# Edits to an antibody Fv against amicyanin

The target is amicyanin from Nitrosocosmicus.

Target sequence: MTINRGDKLIWVNKDFGIHTVTENQGLFGSKALRPDQTFEFTFENAGTYDYHCKLHPEMVGKIIVN

Starting Fv, numbered sequentially along each chain: VH: QVQLVQSGAEVKKPGASVKVSCKASGYTFTDYAINWVRQAPGQGLEWIGVIRPGTGKTWLDQKFKDRVTITVDKSTSTAYMELSSLRSEDTAVYYCARTKSTSLLMEYWGQGTLVTVSS VL: EIVLTQSPATLSLSPGERATLSCRASESVSHEDENFLNWFQQKPGQPPKLLIHAASTLMSGVPSRFSGSGSGTDFTLTISSLEPEDFAVYFCQQIMKLPQTFGGGTKVEIK

Folding the sequences together gives this model.
Amino acid sequence: MTINRGDKLIWVNKDFGIHTVTENQGLFGSKALRPDQTFEFTFENAGTYDYHCKLHPEMVGKIIVN
Amino acid sequence: QVQLVQSGAEVKKPGASVKVSCKASGYTFTDYAINWVRQAPGQGLEWIGVIRPGTGKTWLDQKFKDRVTITVDKSTSTAYMELSSLRSEDTAVYYCARTKSTSLLMEYWGQGTLVTVSS
Amino acid sequence: EIVLTQSPATLSLSPGERATLSCRASESVSHEDENFLNWFQQKPGQPPKLLIHAASTLMSGVPSRFSGSGSGTDFTLTISSLEPEDFAVYFCQQIMKLPQTFGGGTKVEIK
Repeated sequence: MTINRGDKLIWVNKDFGIHTVTENQGLFGSKALRPDQTFEFTFENAGTYDYHCKLHPEMVGKIIVN
Repeated sequence: QVQLVQSGAEVKKPGASVKVSCKASGYTFTDYAINWVRQAPGQGLEWIGVIRPGTGKTWLDQKFKDRVTITVDKSTSTAYMELSSLRSEDTAVYYCARTKSTSLLMEYWGQGTLVTVSS
Repeated sequence: EIVLTQSPATLSLSPGERATLSCRASESVSHEDENFLNWFQQKPGQPPKLLIHAASTLMSGVPSRFSGSGSGTDFTLTISSLEPEDFAVYFCQQIMKLPQTFGGGTKVEIK
């Protein structure tokens, strides 16, 4: 997913299980998100941010900030 | 008051299918998930799966994936669980249980439906 | 799948005695001090009744003689002084990962 500096992303847990949004280098991280719970983060710096679920490490995502 | 009322007991032969209903009342049906849990005689509890009625999306235990279909009818506030290719080990009491998505607590349960599979 | 092992399978006690029930998970059911472990009570012919969630939080209306403790993989349900209505089967449940799973149960029966 590609966004611009200053953009805010909102993750919504639309799954039934419990998940986290955890940046691989520790730059941001959510609490355990139950179904329909959200996590927000505003990206101030350009770069590539890889993230995963701590409970399901195979669940990964990528944010590219221009 | 929240109620989950299940269909009556069923006796089936091996290889048949069974469809159990769970009629909900006393709350907004689409705001809560419905789980299905079974209990074989003298045994513990086994989670089968869950449906979110608002979207119709289901999550199933892989053990049942090929044999279970969970559905809802929003117009009657009723959830259904259909189990096919029945075996004797499927003999159990089948429960529906409601959870609020944000808490995942199974606070309200149906009365249970005994399904007996015998030749 | 996370396996929950309950012990003992049967606990034979008299009214007024203390009951201690164990639930052990095959992997952690805790994340950042939050425990995804519940306890249910079940009497014959009835559906399970949720007693405790988050390992230690009593549901409304549950008597204070019930308490839960533990974290990670090891959890305990304690009934400080058994009442006649407490003789039942108790199940632990984890909700951290799908499929949700239950322990095999501990039957608390009258001696």

Every structure and every effect on binding described here is computed, not measured.

1. What happens with heavy R to S at position 52, in CDR-H2? Prediction: Computed binding stays about level, so the starting design remains the parent, the best design so far. Heavy R52 forms a salt bridge with target D36, whereas serine makes no lasting contact. The bridge therefore seems dispensable in this setting.

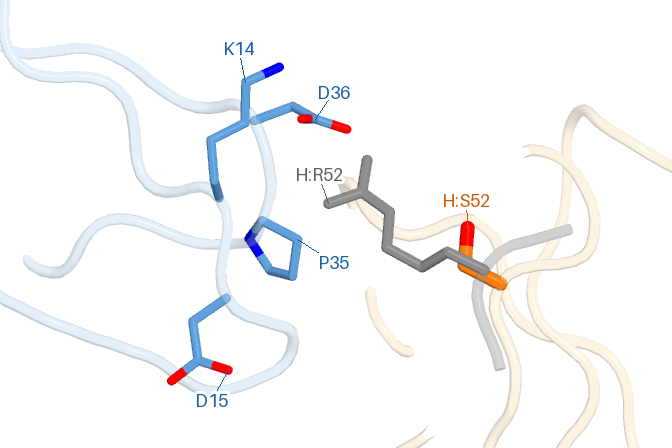
Heavy R to S at position 52, with the old side chain gray, the new one orange and target K14, D15, P35 and D36 blue. Dashes in these pictures mark polar contacts in a single prediction; some don't hold up in repeat predictions, and the text doesn't count them.

2. What comes of pairing heavy T to R at position 99 with light L to P at position 98? Prediction: The mutant scores below the parent and is dropped. Heavy T99 in CDR-H3 only grazes target F16, while light L98 in CDR-L3 rests against target F16 and G17. The mutant has no reliable model, so a bulky charge near F16 and lost leucine packing are both only possible causes.

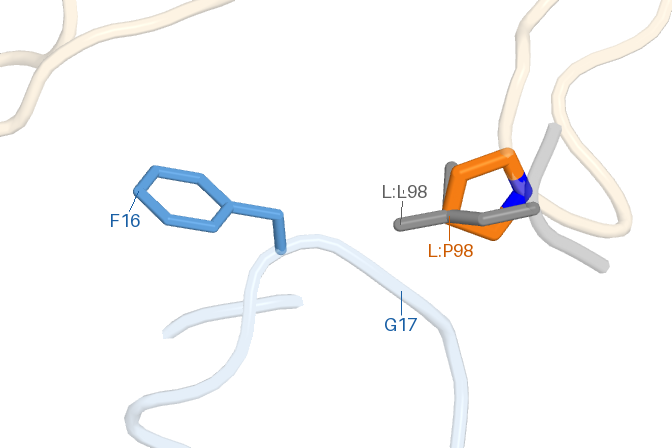
Light L to P at position 98, beside target F16 and G17.

3. How do heavy V to I at position 50 and light I to H at position 95 fare together? Prediction: They score about even with the parent, which stays. Heavy V50 in CDR-H2 lies against target F16, and light I95 in CDR-L3 brushes target I18. The new side chains cannot be placed with confidence, though isoleucine preserves valine's branched, nonpolar character.

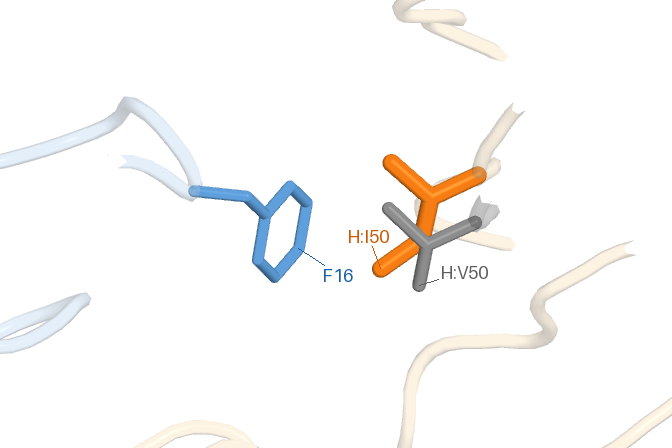
Heavy V to I at position 50, beside target F16.

4. What does heavy T to E at position 102, in CDR-H3, do? Prediction: Computed binding hardly moves, and the edit is not kept. The threonine only skims target R34, P35 and Q37. Glutamate could in principle pair with that arginine, but no dependable structure shows it doing so.

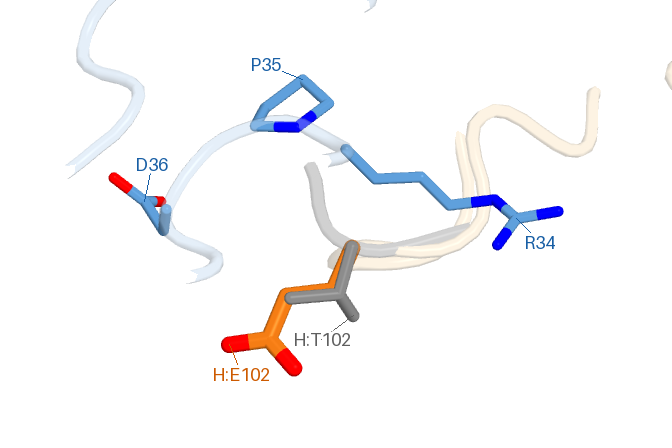
Heavy T to E at position 102, near target R34, P35 and D36.

5. What follows from heavy V to H at position 50? Prediction: The mutant underperforms the parent in silico, so valine stays. Its binding geometry is uncertain, but a polar ring may suit the space beside target F16 less well than valine or isoleucine does.

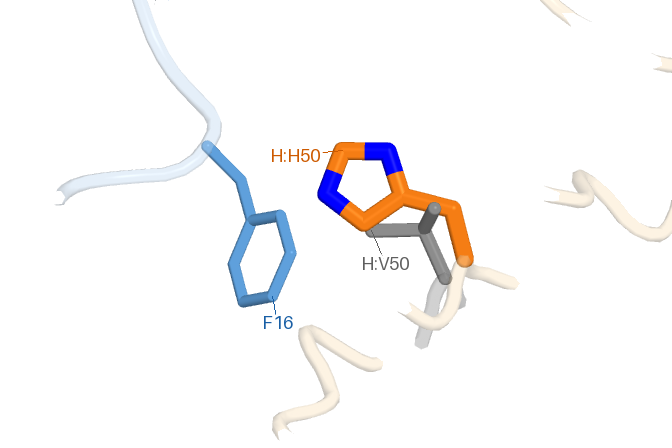
Heavy V to H at position 50, beside target F16.

6. What is the effect of heavy W to M at position 59 with heavy T to I at position 102? Prediction: The mutant roughly ties the parent in silico and does not replace it. In CDR-H2, methionine keeps tryptophan's contact with target F16 but loses its hydrogen bond and packing with target D15. Heavy I102 is as peripheral as the threonine. Target F16 gains heavy K57 and loses heavy A33 and L104, while heavy S101 leaves target P35. The D15 bond appears inessential.

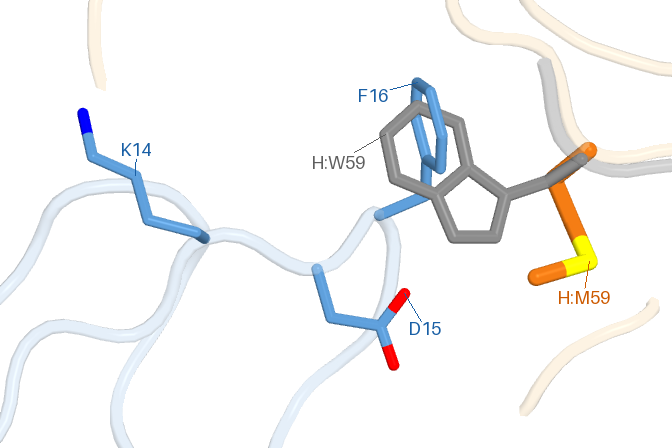
Heavy W to M at position 59, near target K14, D15 and F16.

7. What about heavy W to Y at position 59 with light M to L at position 96? Prediction: Computed binding goes up, and this mutant becomes the parent. Tyrosine holds an aromatic ring against target F16 but gives up target D15. In CDR-L3, leucine retains methionine's contact with target L55 and adds target I18, plausibly fitting this nonpolar patch better. Heavy R52 trades its salt bridge for hydrogen bonds to the backbone of target K14 and D15, and target F16 again exchanges heavy A33 and L104 for heavy K57. This mutant alone cannot assign credit to either edit.

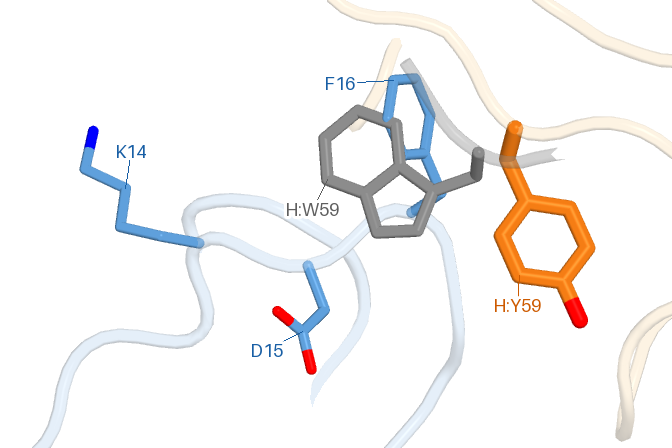
Heavy W to Y at position 59, near target K14, D15 and F16.

8. How does the design respond to heavy V to T at position 50 and heavy S to P at position 103? Prediction: It scores far below the parent, and both edits are discarded. Heavy V50 contacts target F16, while heavy S103 in CDR-H3 just reaches target R34. No trustworthy pose emerges, but threonine may bring unwelcome polarity to F16, or proline may distort the loop.

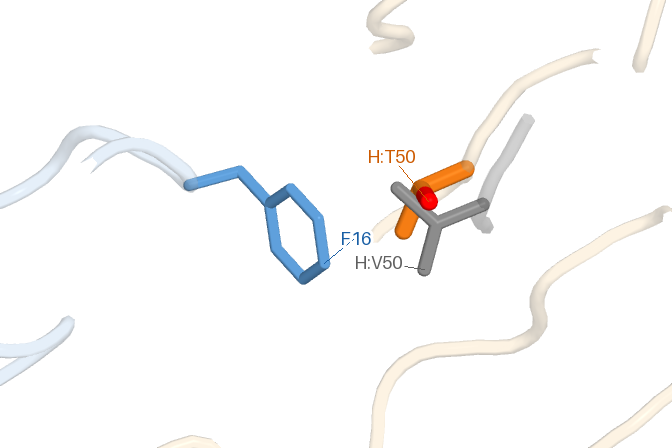
Heavy V to T at position 50, beside target F16.

9. What results from heavy L to K at position 104 with light L to R at position 98? Prediction: Computed binding goes down sharply, so the parent stands. Heavy L104 in CDR-H3 sits against target I18 and P35, and light L98 against target F16 and G17. Burying charges on these nonpolar surfaces is probably costly, although the mutant's structure is too uncertain to confirm it.

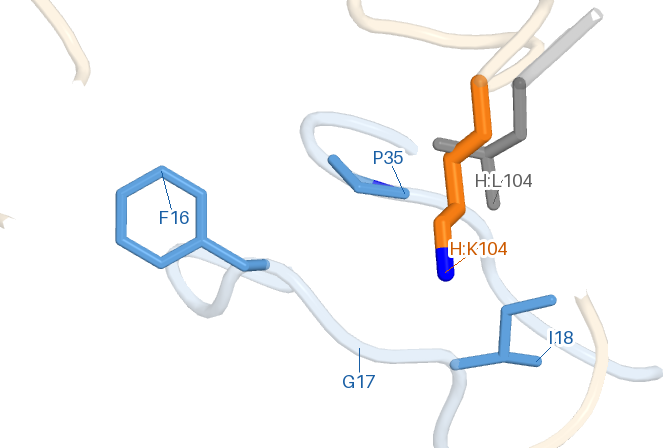
Heavy L to K at position 104, near target F16, G17, I18 and P35.

10. What happens with light H to S at position 31, in CDR-L1? Prediction: The mutant outperforms the parent in silico and takes its place. Histidine presses against target T20, K31, A32 and K54, whereas serine only brushes target T20, A32 and L55. Meanwhile, light E32 gains contact with target K31. The smaller residue may let its acidic neighbour settle near the target's lysines.

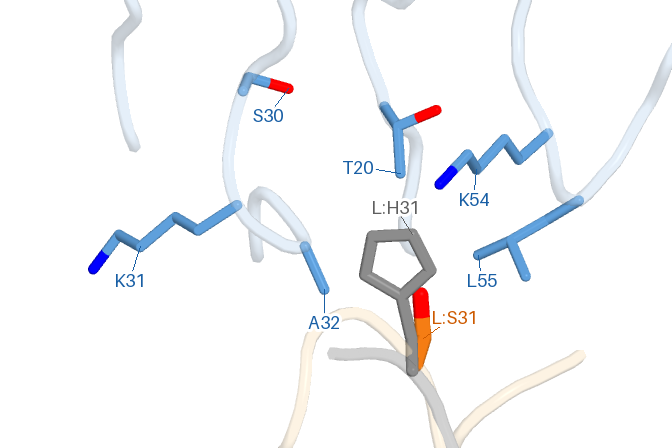
Light H to S at position 31, among target T20, K31, A32, K54 and L55.

11. How do heavy S to N at position 103 and light S to W at position 31 fare? Prediction: The pair scores far below the parent and is rejected. Both serines touch the target only lightly, the heavy one at R34 and the light one at T20, A32 and L55. Larger residues could crowd these sites, but the mutant cannot be modelled reliably, and either edit may be responsible.

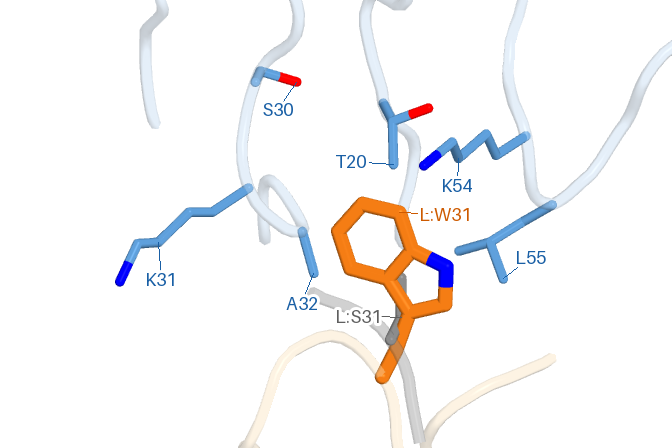
Light S to W at position 31, among target T20, K31, A32, K54 and L55.

12. What comes of heavy S to G at position 103 with light L to K at position 98? Prediction: Computed binding goes down steeply, and neither edit is kept. Lysine still meets target F16 and G17 and adds a salt bridge with target D15, while glycine still grazes target R34. However, heavy S101 loses its packing against target P35 and a hydrogen bond to target D36. A looser CDR-H3 or a partly buried charge may outweigh the new bridge.

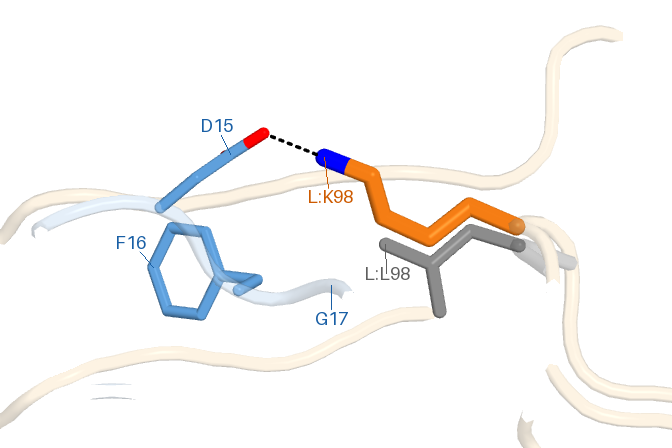
Light L to K at position 98, near target D15, F16 and G17.

13. What do heavy A to F at position 33 and heavy S to R at position 101 do together? Prediction: The mutant scores above the parent and succeeds it. In CDR-H1, alanine has no stable contact, whereas phenylalanine reaches target F16 and P35, apparently filling a nonpolar gap. In CDR-H3, arginine replaces serine's contacts at target P35 and D36 with a salt bridge to D36. Heavy R52 also returns to that aspartate, abandoning its backbone bonds. Heavy L104 gains target R34, and light E32 gains target T20. The two edits' contributions are not separated here.

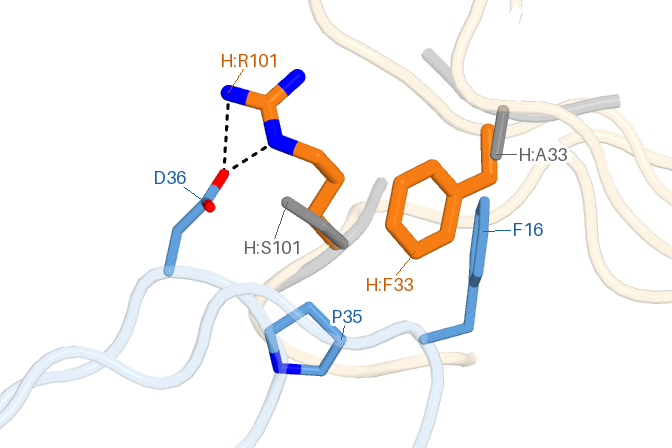
Heavy S to R at position 101 and A to F at position 33, near target F16, P35 and D36.

14. What is the effect of light F to W at position 36, in CDR-L1? Prediction: The mutant underperforms the parent in silico, so phenylalanine stays. Either ring lies against target I18, A32 and R34. The backbone of heavy T102 gains a hydrogen bond to target R34, but heavy L104 loses that residue, and light E32 loses target T20 and K31. The larger ring may displace its neighbours.

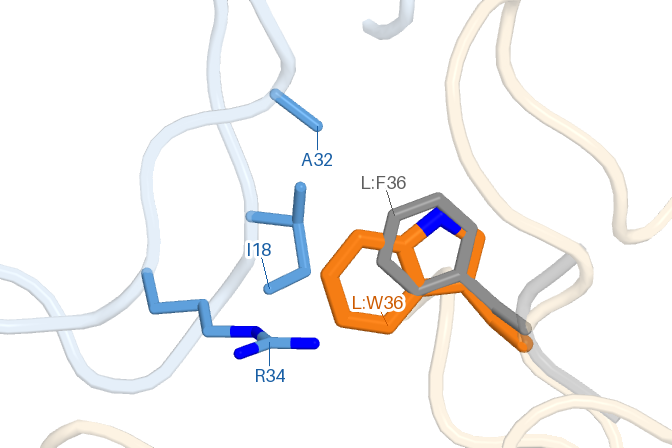
Light F to W at position 36, near target I18, A32 and R34.

15. What follows from heavy R to A at position 101? Prediction: Computed binding goes up, making this mutant the parent. Alanine gives up the salt bridge with target D36 and tucks against target P35, while heavy L104 loses target R34. Since heavy R52 already pairs with D36, a second arginine may offer less than a small nonpolar group beside the proline.

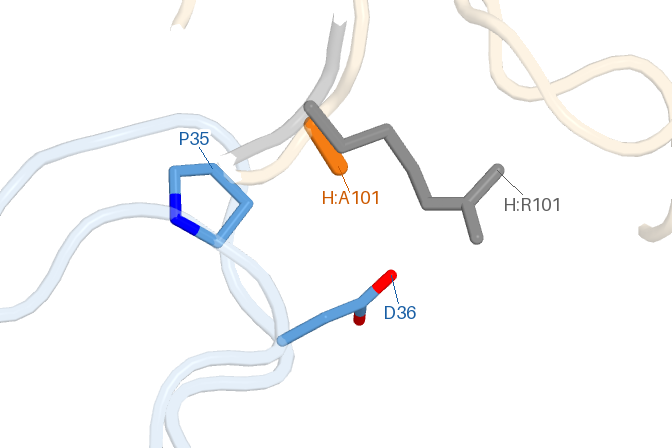
Heavy R to A at position 101, beside target P35 and D36.

16. What does heavy Y to W at position 59 do? Prediction: The mutant scores below the parent, and tyrosine is retained. Tryptophan keeps target F16 and restores the hydrogen bond and packing with target D15. Around F16, heavy W47 and L104 replace heavy R52 and K57. Tyrosine may permit a better arrangement around that ring, which hints that it also helps in mutant 7.

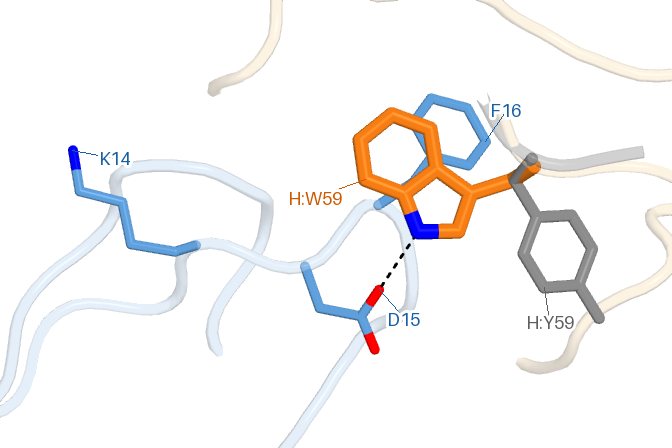
Heavy Y to W at position 59, near target K14, D15 and F16.

The best design overall is mutant 15, which scores far above the start and has a confidently modelled interface. Its heavy chain carries A to F at position 33, W to Y at position 59 and S to A at position 101. Its light chain carries H to S at position 31 and M to L at position 96.

Final sequence: VH: QVQLVQSGAEVKKPGASVKVSCKASGYTFTDYFINWVRQAPGQGLEWIGVIRPGTGKTYLDQKFKDRVTITVDKSTSTAYMELSSLRSEDTAVYYCARTKATSLLMEYWGQGTLVTVSS VL: EIVLTQSPATLSLSPGERATLSCRASESVSSEDENFLNWFQQKPGQPPKLLIHAASTLMSGVPSRFSGSGSGTDFTLTISSLEPEDFAVYFCQQILKLPQTFGGGTKVEIK

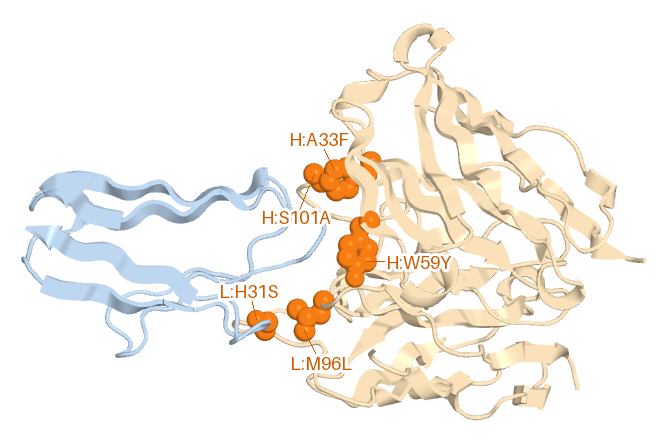
The final complex, with the target pale blue, the binder pale orange and side chains that differ from the start as orange spheres.

Against this target, the predictions favor close nonpolar packing on its loops. Target F16 is surrounded by heavy F33, V50, R52, K57 and Y59 and light L98. Target I18, P35 and L55 are covered by aromatic and aliphatic side chains, including heavy F33, A101 and L104 and light F36 and L96. Polar partners complete the modelled interface: heavy R52 pairs with target D36, light E32 with target K54 and light E34 with target R34, while light K97 hydrogen-bonds to the backbone of target L55.

The predictions also favor small residues at light 31 and heavy 101. They disfavor tryptophan at heavy 59 or light 36, and histidine at heavy 50. Replacing light L98, heavy S103 or heavy L104 looks risky too, though that evidence comes only from paired edits. An extra salt bridge or hydrogen bond is not expected to help when it costs the packing around it.